# Fitting a helical minibinder to a Heterodera cellulose binding protein

The chosen site on the cellulose binding protein of the nematode Heterodera posed a mixed chemical problem. Its strands and loops offered exposed backbone, a tyrosine ring and a leucine–proline patch, next to side chains of both charges. A binder had to cover the nonpolar parts while finding partners for the polar groups it shielded from water.

Target sequence: MNWMHYCLIACFSIYYFNTVESSTINSVTVQVNKIENNEKGRQFNLKFTNQVYERVCHVDFRVDLPDTAKLDKYSKMVPIPDTCGQYALPKSLDLLPGETFDAQLTLLGHDGKPNVTVLNTNNIPTSKQCKK

Starting 64-residue binder: SLEKTLKFLVSQAKKAKSTEEFKEVFSVFYEVMKRKRVSNSREVREAYAELKASFEEFLAKKNQ

This is the structural model for those sequences.
Amino acid sequence: MNWMHYCLIACFSIYYFNTVESSTINSVTVQVNKIENNEKGRQFNLKFTNQVYERVCHVDFRVDLPDTAKLDKYSKMVPIPDTCGQYALPKSLDLLPGETFDAQLTLLGHDGKPNVTVLNTNNIPTSKQCKK
Amino acid sequence: SLEKTLKFLVSQAKKAKSTEEFKEVFSVFYEVMKRKRVSNSREVREAYAELKASFEEFLAKKNQ
């Protein structure tokens, strides 16, 4: 058996389980916009918005790249170990209803933009505090 | 965004059915103002006025 083939299968399995088991909760949305006045190449802003009347303390998301693109740089997002293309917003995250958080990434390659999917959130009542 | 947060708070105040729910709404409003640096904008003042009016209406009904 080829271990490189195992990596592709593992990424697919993790993706499948995350979408099936974690039930889709649309409490946080993400908007991807290209930053047009950027000398750093093809940079994108990821704007996460809290859409519910709860405090959001954690967001996990997946970044899917076009076949011709490679991830170059990122900021204000943290890779999740042992995953293919999954990230978390920083542990300091604390979004009140309607608030937004911006993360950035830069792609190598000529075309396309990243497809970003929110996987999981940790929501608590607004009267409580996020654990640090 | 501030506008979206203020809309959430006004909507929640109109739905609130207890003193505890109003306390939560005002607590969130105060926390947002503290985070975002105090803004004396018309938008903020109008939102606060709506929160206050909703609470006063609730108190008047509860006293009946």

All structures and changes in binding described here were predicted by computer, and none was measured at the bench. Each mutant was built from, and compared with, the best binder so far, called the working design.

## Helix 2 and the amino terminus

The first mutant was Glu24→Asp, in binder helix 2. The glutamate had hydrogen-bonded to target Thr126 and rested against both Thr126 and Ser127. The mutant gave a gain in predicted affinity and became the working design. Asp24 kept the bond to Thr126 and added others to target Tyr53 and the backbone of Ser127. The shorter side chain probably placed its carboxylate better among these donors.

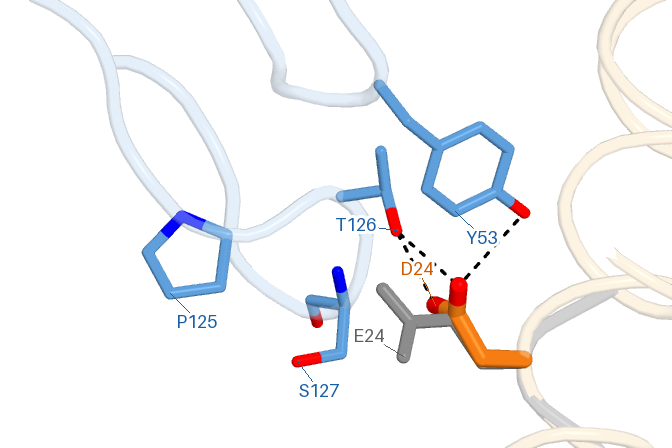
Glu24→Asp beside target Tyr53, Pro125, Thr126 and Ser127, with the old side chain gray, the new one orange and target residues blue. Each close-up shows one of several predicted models, with close polar atoms joined by dashes; the text counts only contacts that most of the models share.

Arg35→Tyr replaced a binder arginine that formed salt bridges with target Asp94 and Glu99, bonded to the Asp94 backbone and lay against Leu96 and Glu99, close to the like-charged Arg55. The mutation left the predicted hold on the target far looser and was dropped. No reliable complex emerged. A neutral ring presumably could not stand in for a cation between two carboxylates.

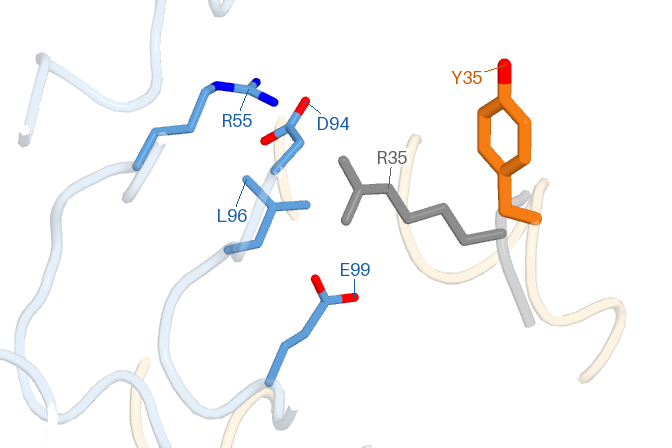
Arg35→Tyr, laid onto the earlier design's pose, with target Arg55, Asp94, Leu96 and Glu99.

Next door, Lys36→Ala trimmed a binder lysine that only grazed target Glu99. With alanine, the binder was predicted to hold the target far less firmly, so the lysine stayed. The model could not place this mutant with confidence, and so faint a contact did not explain so large a loss.

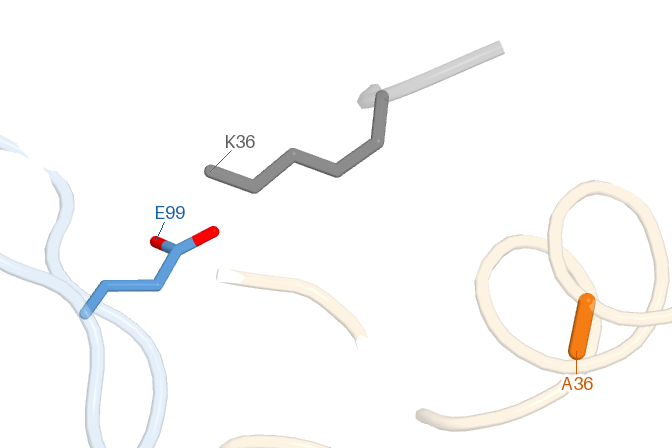
Lys36→Ala, superposed on the earlier pose, near target Glu99.

Ser1→Leu altered the binder's first residue, whose backbone hydrogen-bonded to that of target Gly98. The result was a loss of predicted affinity, and the mutation was set aside. Leu1 made no lasting contact with the target. Since the lost bond belonged to the main chain, the larger side chain may have acted indirectly, by shifting the terminus.

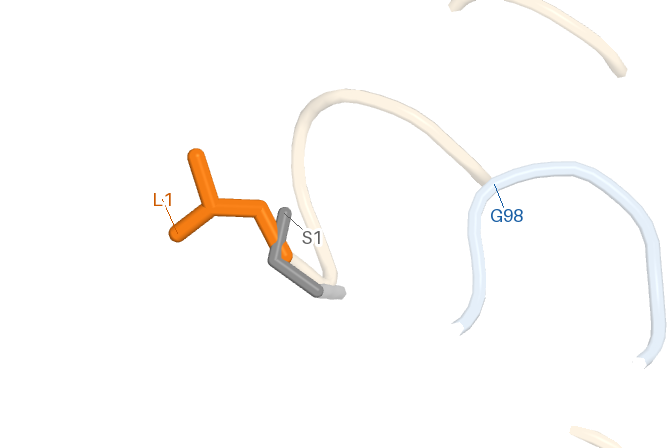
Ser1→Leu beside target Gly98.

Glu31→Tyr removed a helix 2 carboxylate that paired with target Arg55 and leaned on Leu96. This left the modelled grip much looser than in the working design, which was retained. The mutant had no dependable binding pose. Tyrosine likely deprived Arg55 of its countercharge, and its bulk may also have fitted poorly.

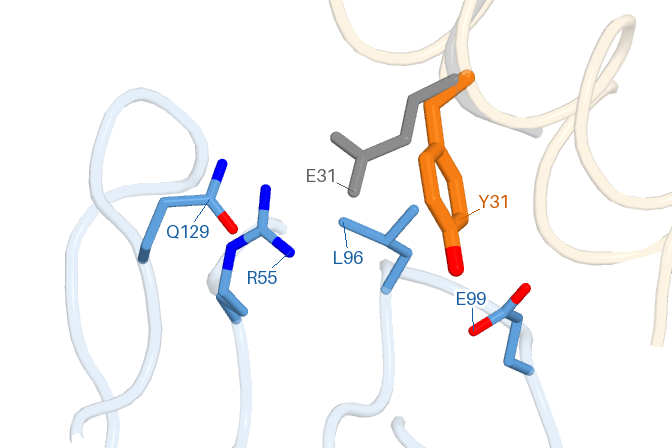
Glu31→Tyr, overlaid on the earlier pose, with target Arg55, Leu96, Glu99 and Gln129.

Lys36→Asn returned to the binder lysine at the edge of target Glu99. With asparagine, the binder was predicted to hold on more firmly, and the mutation was carried forward. Asn36 had no steady target contact, but binder Thr5 gained a hydrogen bond to the Glu99 backbone. Losing the positive charge could not by itself account for both this gain and the alanine result. A subtle effect on the binder's shape was possible, though the contacts did not settle it.

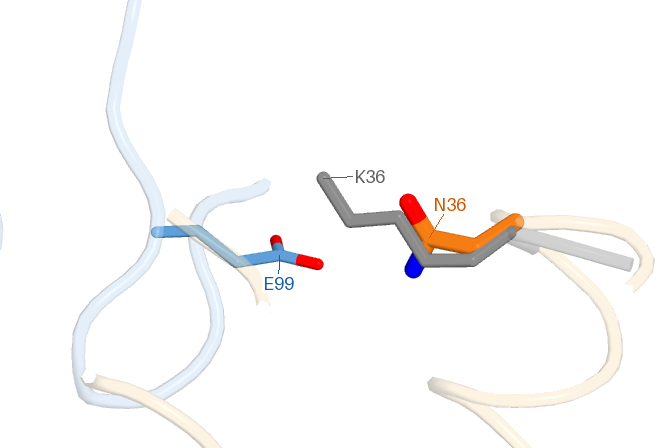
Lys36→Asn near target Glu99.

Ser27→Asp put a charge at a helix 2 position that had no regular contact with the target. Predicted affinity fell steeply, and the serine was kept. Asp27 did not engage the target either. Elsewhere, binder Phe8 came to rest on target Tyr53, while binder Thr5 lost its bond to target Glu99. A carboxylate near the binder's own Asp24 and Glu31 might have disturbed the helix, but the contacts gave no clear cause.

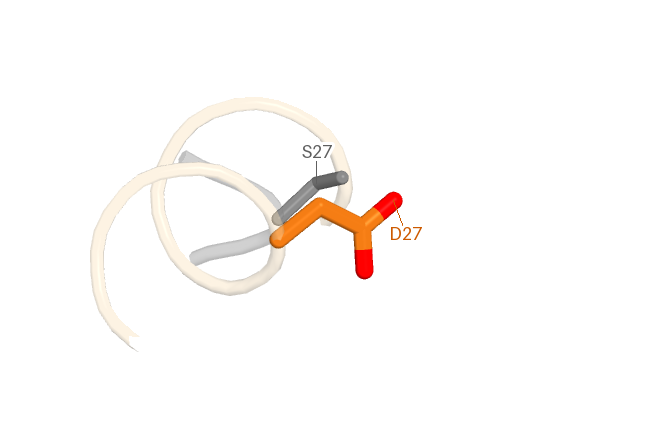
Ser27→Asp, with no target residue close enough to be drawn.

Arg35→His exchanged the binder's bridge to target Asp94 and Glu99 for an imidazole. It left the computed hold far weaker and was discarded. No trustworthy pose was found. Histidine is shorter than arginine and mostly uncharged at neutral pH, so it probably could not serve both acids.

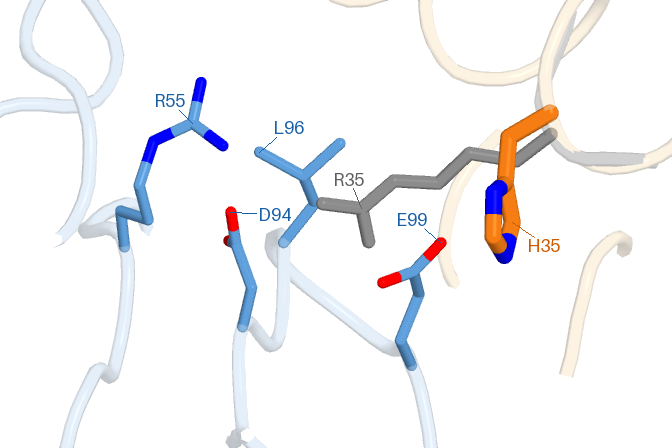
Arg35→His, laid onto the earlier pose, with target Arg55, Asp94, Leu96 and Glu99.

## The surface around target Tyr53 and Leu96

Leu9→Glu changed a residue in binder helix 1 that had lain against target Tyr53. With glutamate, the binder was expected to hold the target much less firmly, and leucine remained. The complex could not be modelled with confidence. Partly burying a charge beside the ring, or against the binder's own core, may have been costly.

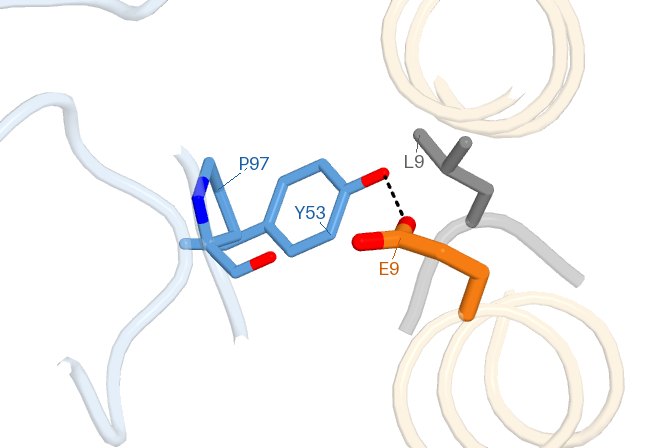
Leu9→Glu beside target Tyr53 and Pro97.

Arg35→Gln put a neutral amide in place of the binder arginine that spanned target Asp94 and Glu99. The mutant showed a large loss of predicted affinity and was not kept. Its placement on the target was uncertain. Glutamine can donate hydrogen bonds, but these apparently could not replace the salt bridges.

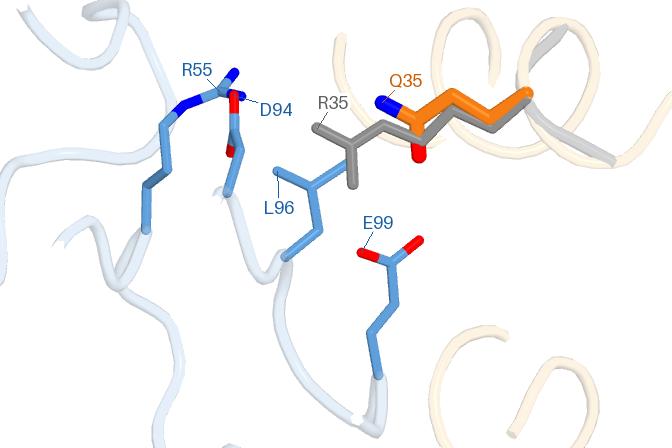
Arg35→Gln, superposed on the earlier pose, with target Arg55, Asp94, Leu96 and Glu99.

Val28→Asn concerned a helix 2 valine nestled against target Leu96 and Thr126. It left the predicted hold far looser, so the working design stood. The model found no convincing arrangement of the two chains. An amide here would likely have given up water without finding good partners on the leucine.

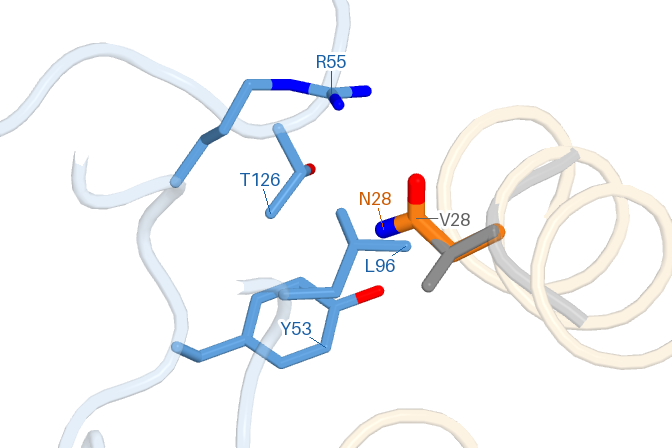
Val28→Asn, overlaid on the earlier pose, with target Tyr53, Arg55, Leu96 and Thr126.

Phe8→Ile removed a ring in binder helix 1 that covered target Gln51, Val52, Pro97 and Gly98. With isoleucine, the binder held the target more firmly in the prediction, and this became the working design. Ile8 touched target Gln51, Tyr53 and Pro97. Tyr53 also gained a hydrogen bond to the backbone of binder Val25 and packing from binder Val28. Three contacts lapsed, those of binder Lys4, Thr5 and Val28 with target Thr49, Glu99 and Leu96, respectively. The smaller side chain seemed to let Tyr53 settle between the two helices.

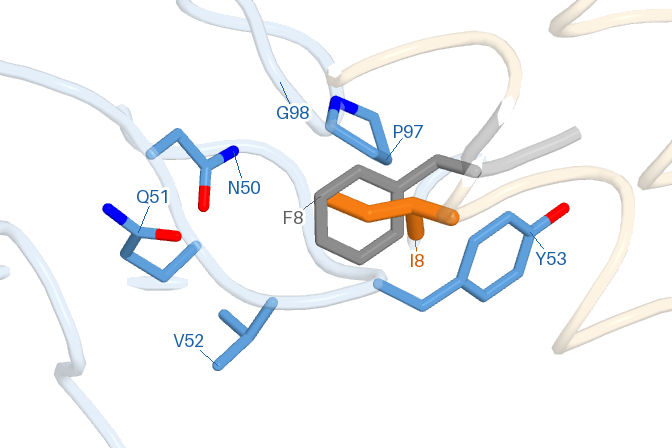
Phe8→Ile among target Asn50, Gln51, Val52, Tyr53, Pro97 and Gly98.

## Helix 1 and the charged patch

One mutant combined Lys4→Leu, Thr5→Ser and Ala60→Arg. Binder Lys4 had hydrogen-bonded to target Gln51 and lain on Gly98, binder Thr5 had bonded to the backbone of target Pro97, and Ala60, in binder helix 3, had no steady target contact. Together they brought a gain in predicted affinity, and all three were adopted. Leu4 still covered Gly98 but lacked the Gln51 bond, Ser5 kept the Pro97 bond, and Arg60 stayed clear of the target. Binder Leu9 lost touch with target Tyr53. A nonpolar cover may have suited the glycine, but no single mutation could be credited.

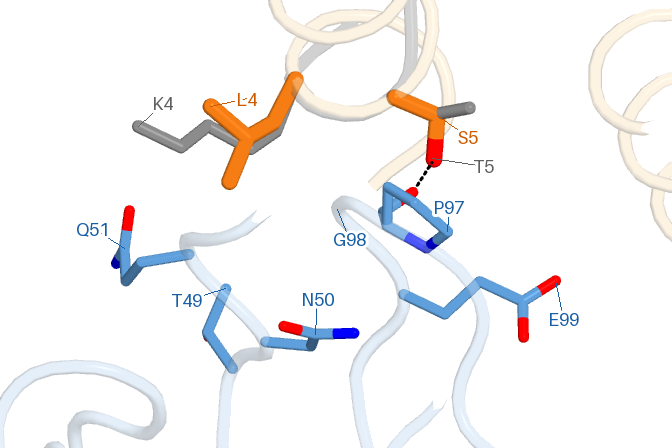
Lys4→Leu and Thr5→Ser with target Thr49, Asn50, Gln51, Pro97, Gly98 and Glu99.

Arg35→Glu reversed the binder charge that faced target Asp94 and Glu99, near Arg55. It left the modelled hold much looser and was rejected. No credible pose remained. Any attraction to Arg55 was probably outweighed by trading two salt bridges for repulsion.

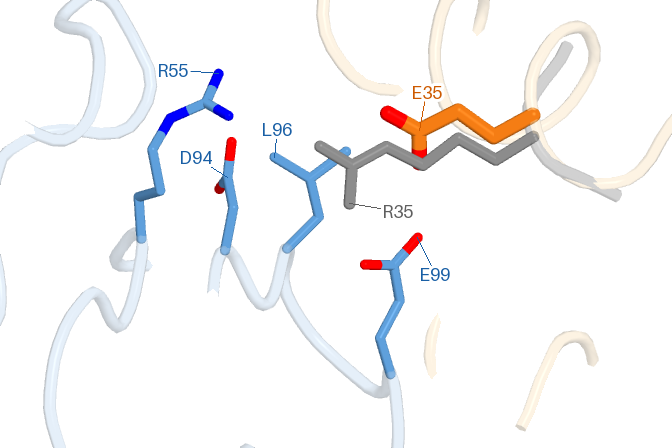
Arg35→Glu, laid onto the earlier pose, with target Arg55, Asp94, Leu96 and Glu99.

Leu4→Ile swapped the binder leucine over target Gly98 for its isomer. The binder was predicted to hold the target about as firmly, and leucine stayed. Ile4 covered the same glycine, which suggested that the branching of the side chain mattered little there.

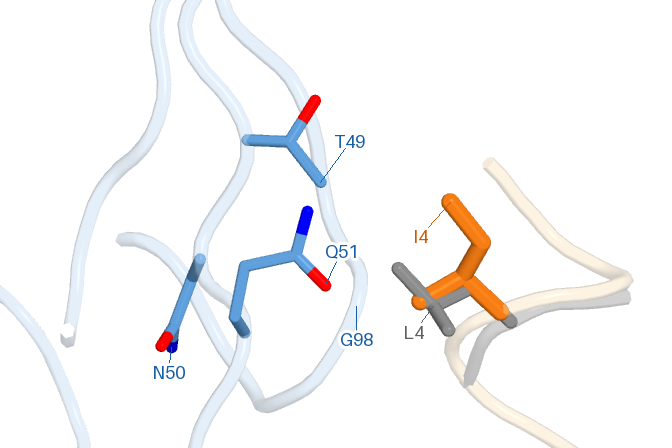
Leu4→Ile near target Thr49, Asn50, Gln51 and Gly98.

Another mutant joined Leu4→Val, Ile8→Tyr and Asp24→Gly. Binder Leu4 had rested on target Gly98, and binder Ile8 on target Gln51, Tyr53 and Pro97. Binder Asp24 had bonded to target Tyr53 and Thr126. The combination caused a large loss of predicted affinity, and none of it was retained.

Val4 still met Gly98. Tyr8 bonded to the side chain and backbone of Gln51 and lay against that residue, Pro97 and Gly98, while Gly24 merely brushed Tyr53. Binder Leu9 regained Tyr53, but binder Val25 and Val28 lost it, and Val28 also left Pro97. Binder Glu31 drew near the like-charged target Asp94. Loosened contacts around Tyr53 were a plausible cause, though the mutations could not be judged separately.

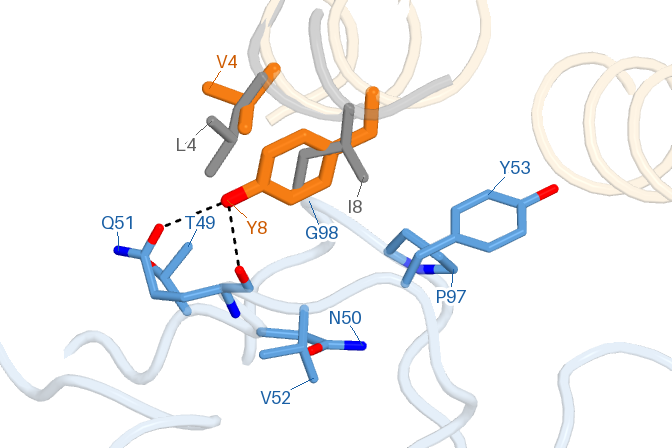
Ile8→Tyr and Leu4→Val with target Thr49, Asn50, Gln51, Val52, Tyr53, Pro97 and Gly98.

Arg35→Gln was then repeated in the updated working design, where the arginine still bridged target Asp94 and Glu99. It left the predicted hold far looser and was dropped. Again no reliable pose appeared, so the gains elsewhere evidently did not make up for the missing charge.

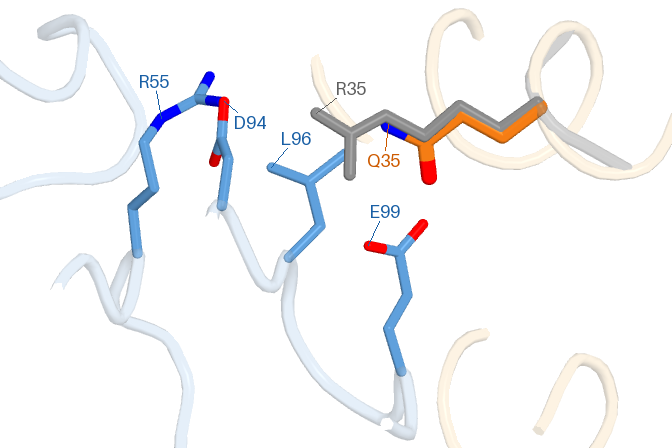
Arg35→Gln, overlaid on the earlier pose, with target Arg55, Asp94, Leu96 and Glu99.

## The whole interface

The best design carried Lys4→Leu, Thr5→Ser, Phe8→Ile, Glu24→Asp, Lys36→Asn and Ala60→Arg. Its interface was modelled with confidence, and it was predicted to bind far better than the starting design.

Final binder: SLELSLKILVSQAKKAKSTEEFKDVFSVFYEVMKRNRVSNSREVREAYAELKASFEEFLRKKNQ

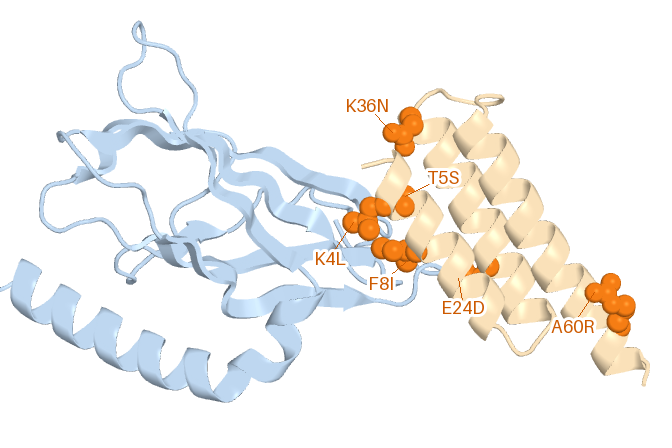
The final complex, with the target pale blue, the binder pale orange and side chains that differ from the start as orange spheres.

The predictions favored complementary charges on binder helix 2, with Arg35 against target Asp94 and Glu99, and Glu31 against target Arg55. They also favored a short carboxylate at binder position 24, bonding to target Tyr53 and Thr126. Compact nonpolar side chains suited the middle of the site, where binder Ile8 and Val28 met target Tyr53 and Pro97, and binder Val32, never varied, covered target Leu96. At the amino end, the preferred binder had Ser1 and Ser5 bonding to the target backbone at Gly98 and Pro97, with leucine or isoleucine at position 4.

The predictions disfavored every replacement tried for binder Arg35, as well as leucine at binder position 1, an acid at 9 or 27, an amide at 28 and tyrosine at 31. At binder position 36 they preferred asparagine and strongly penalized alanine, so even residues that hardly reached the target could not be assumed free to change.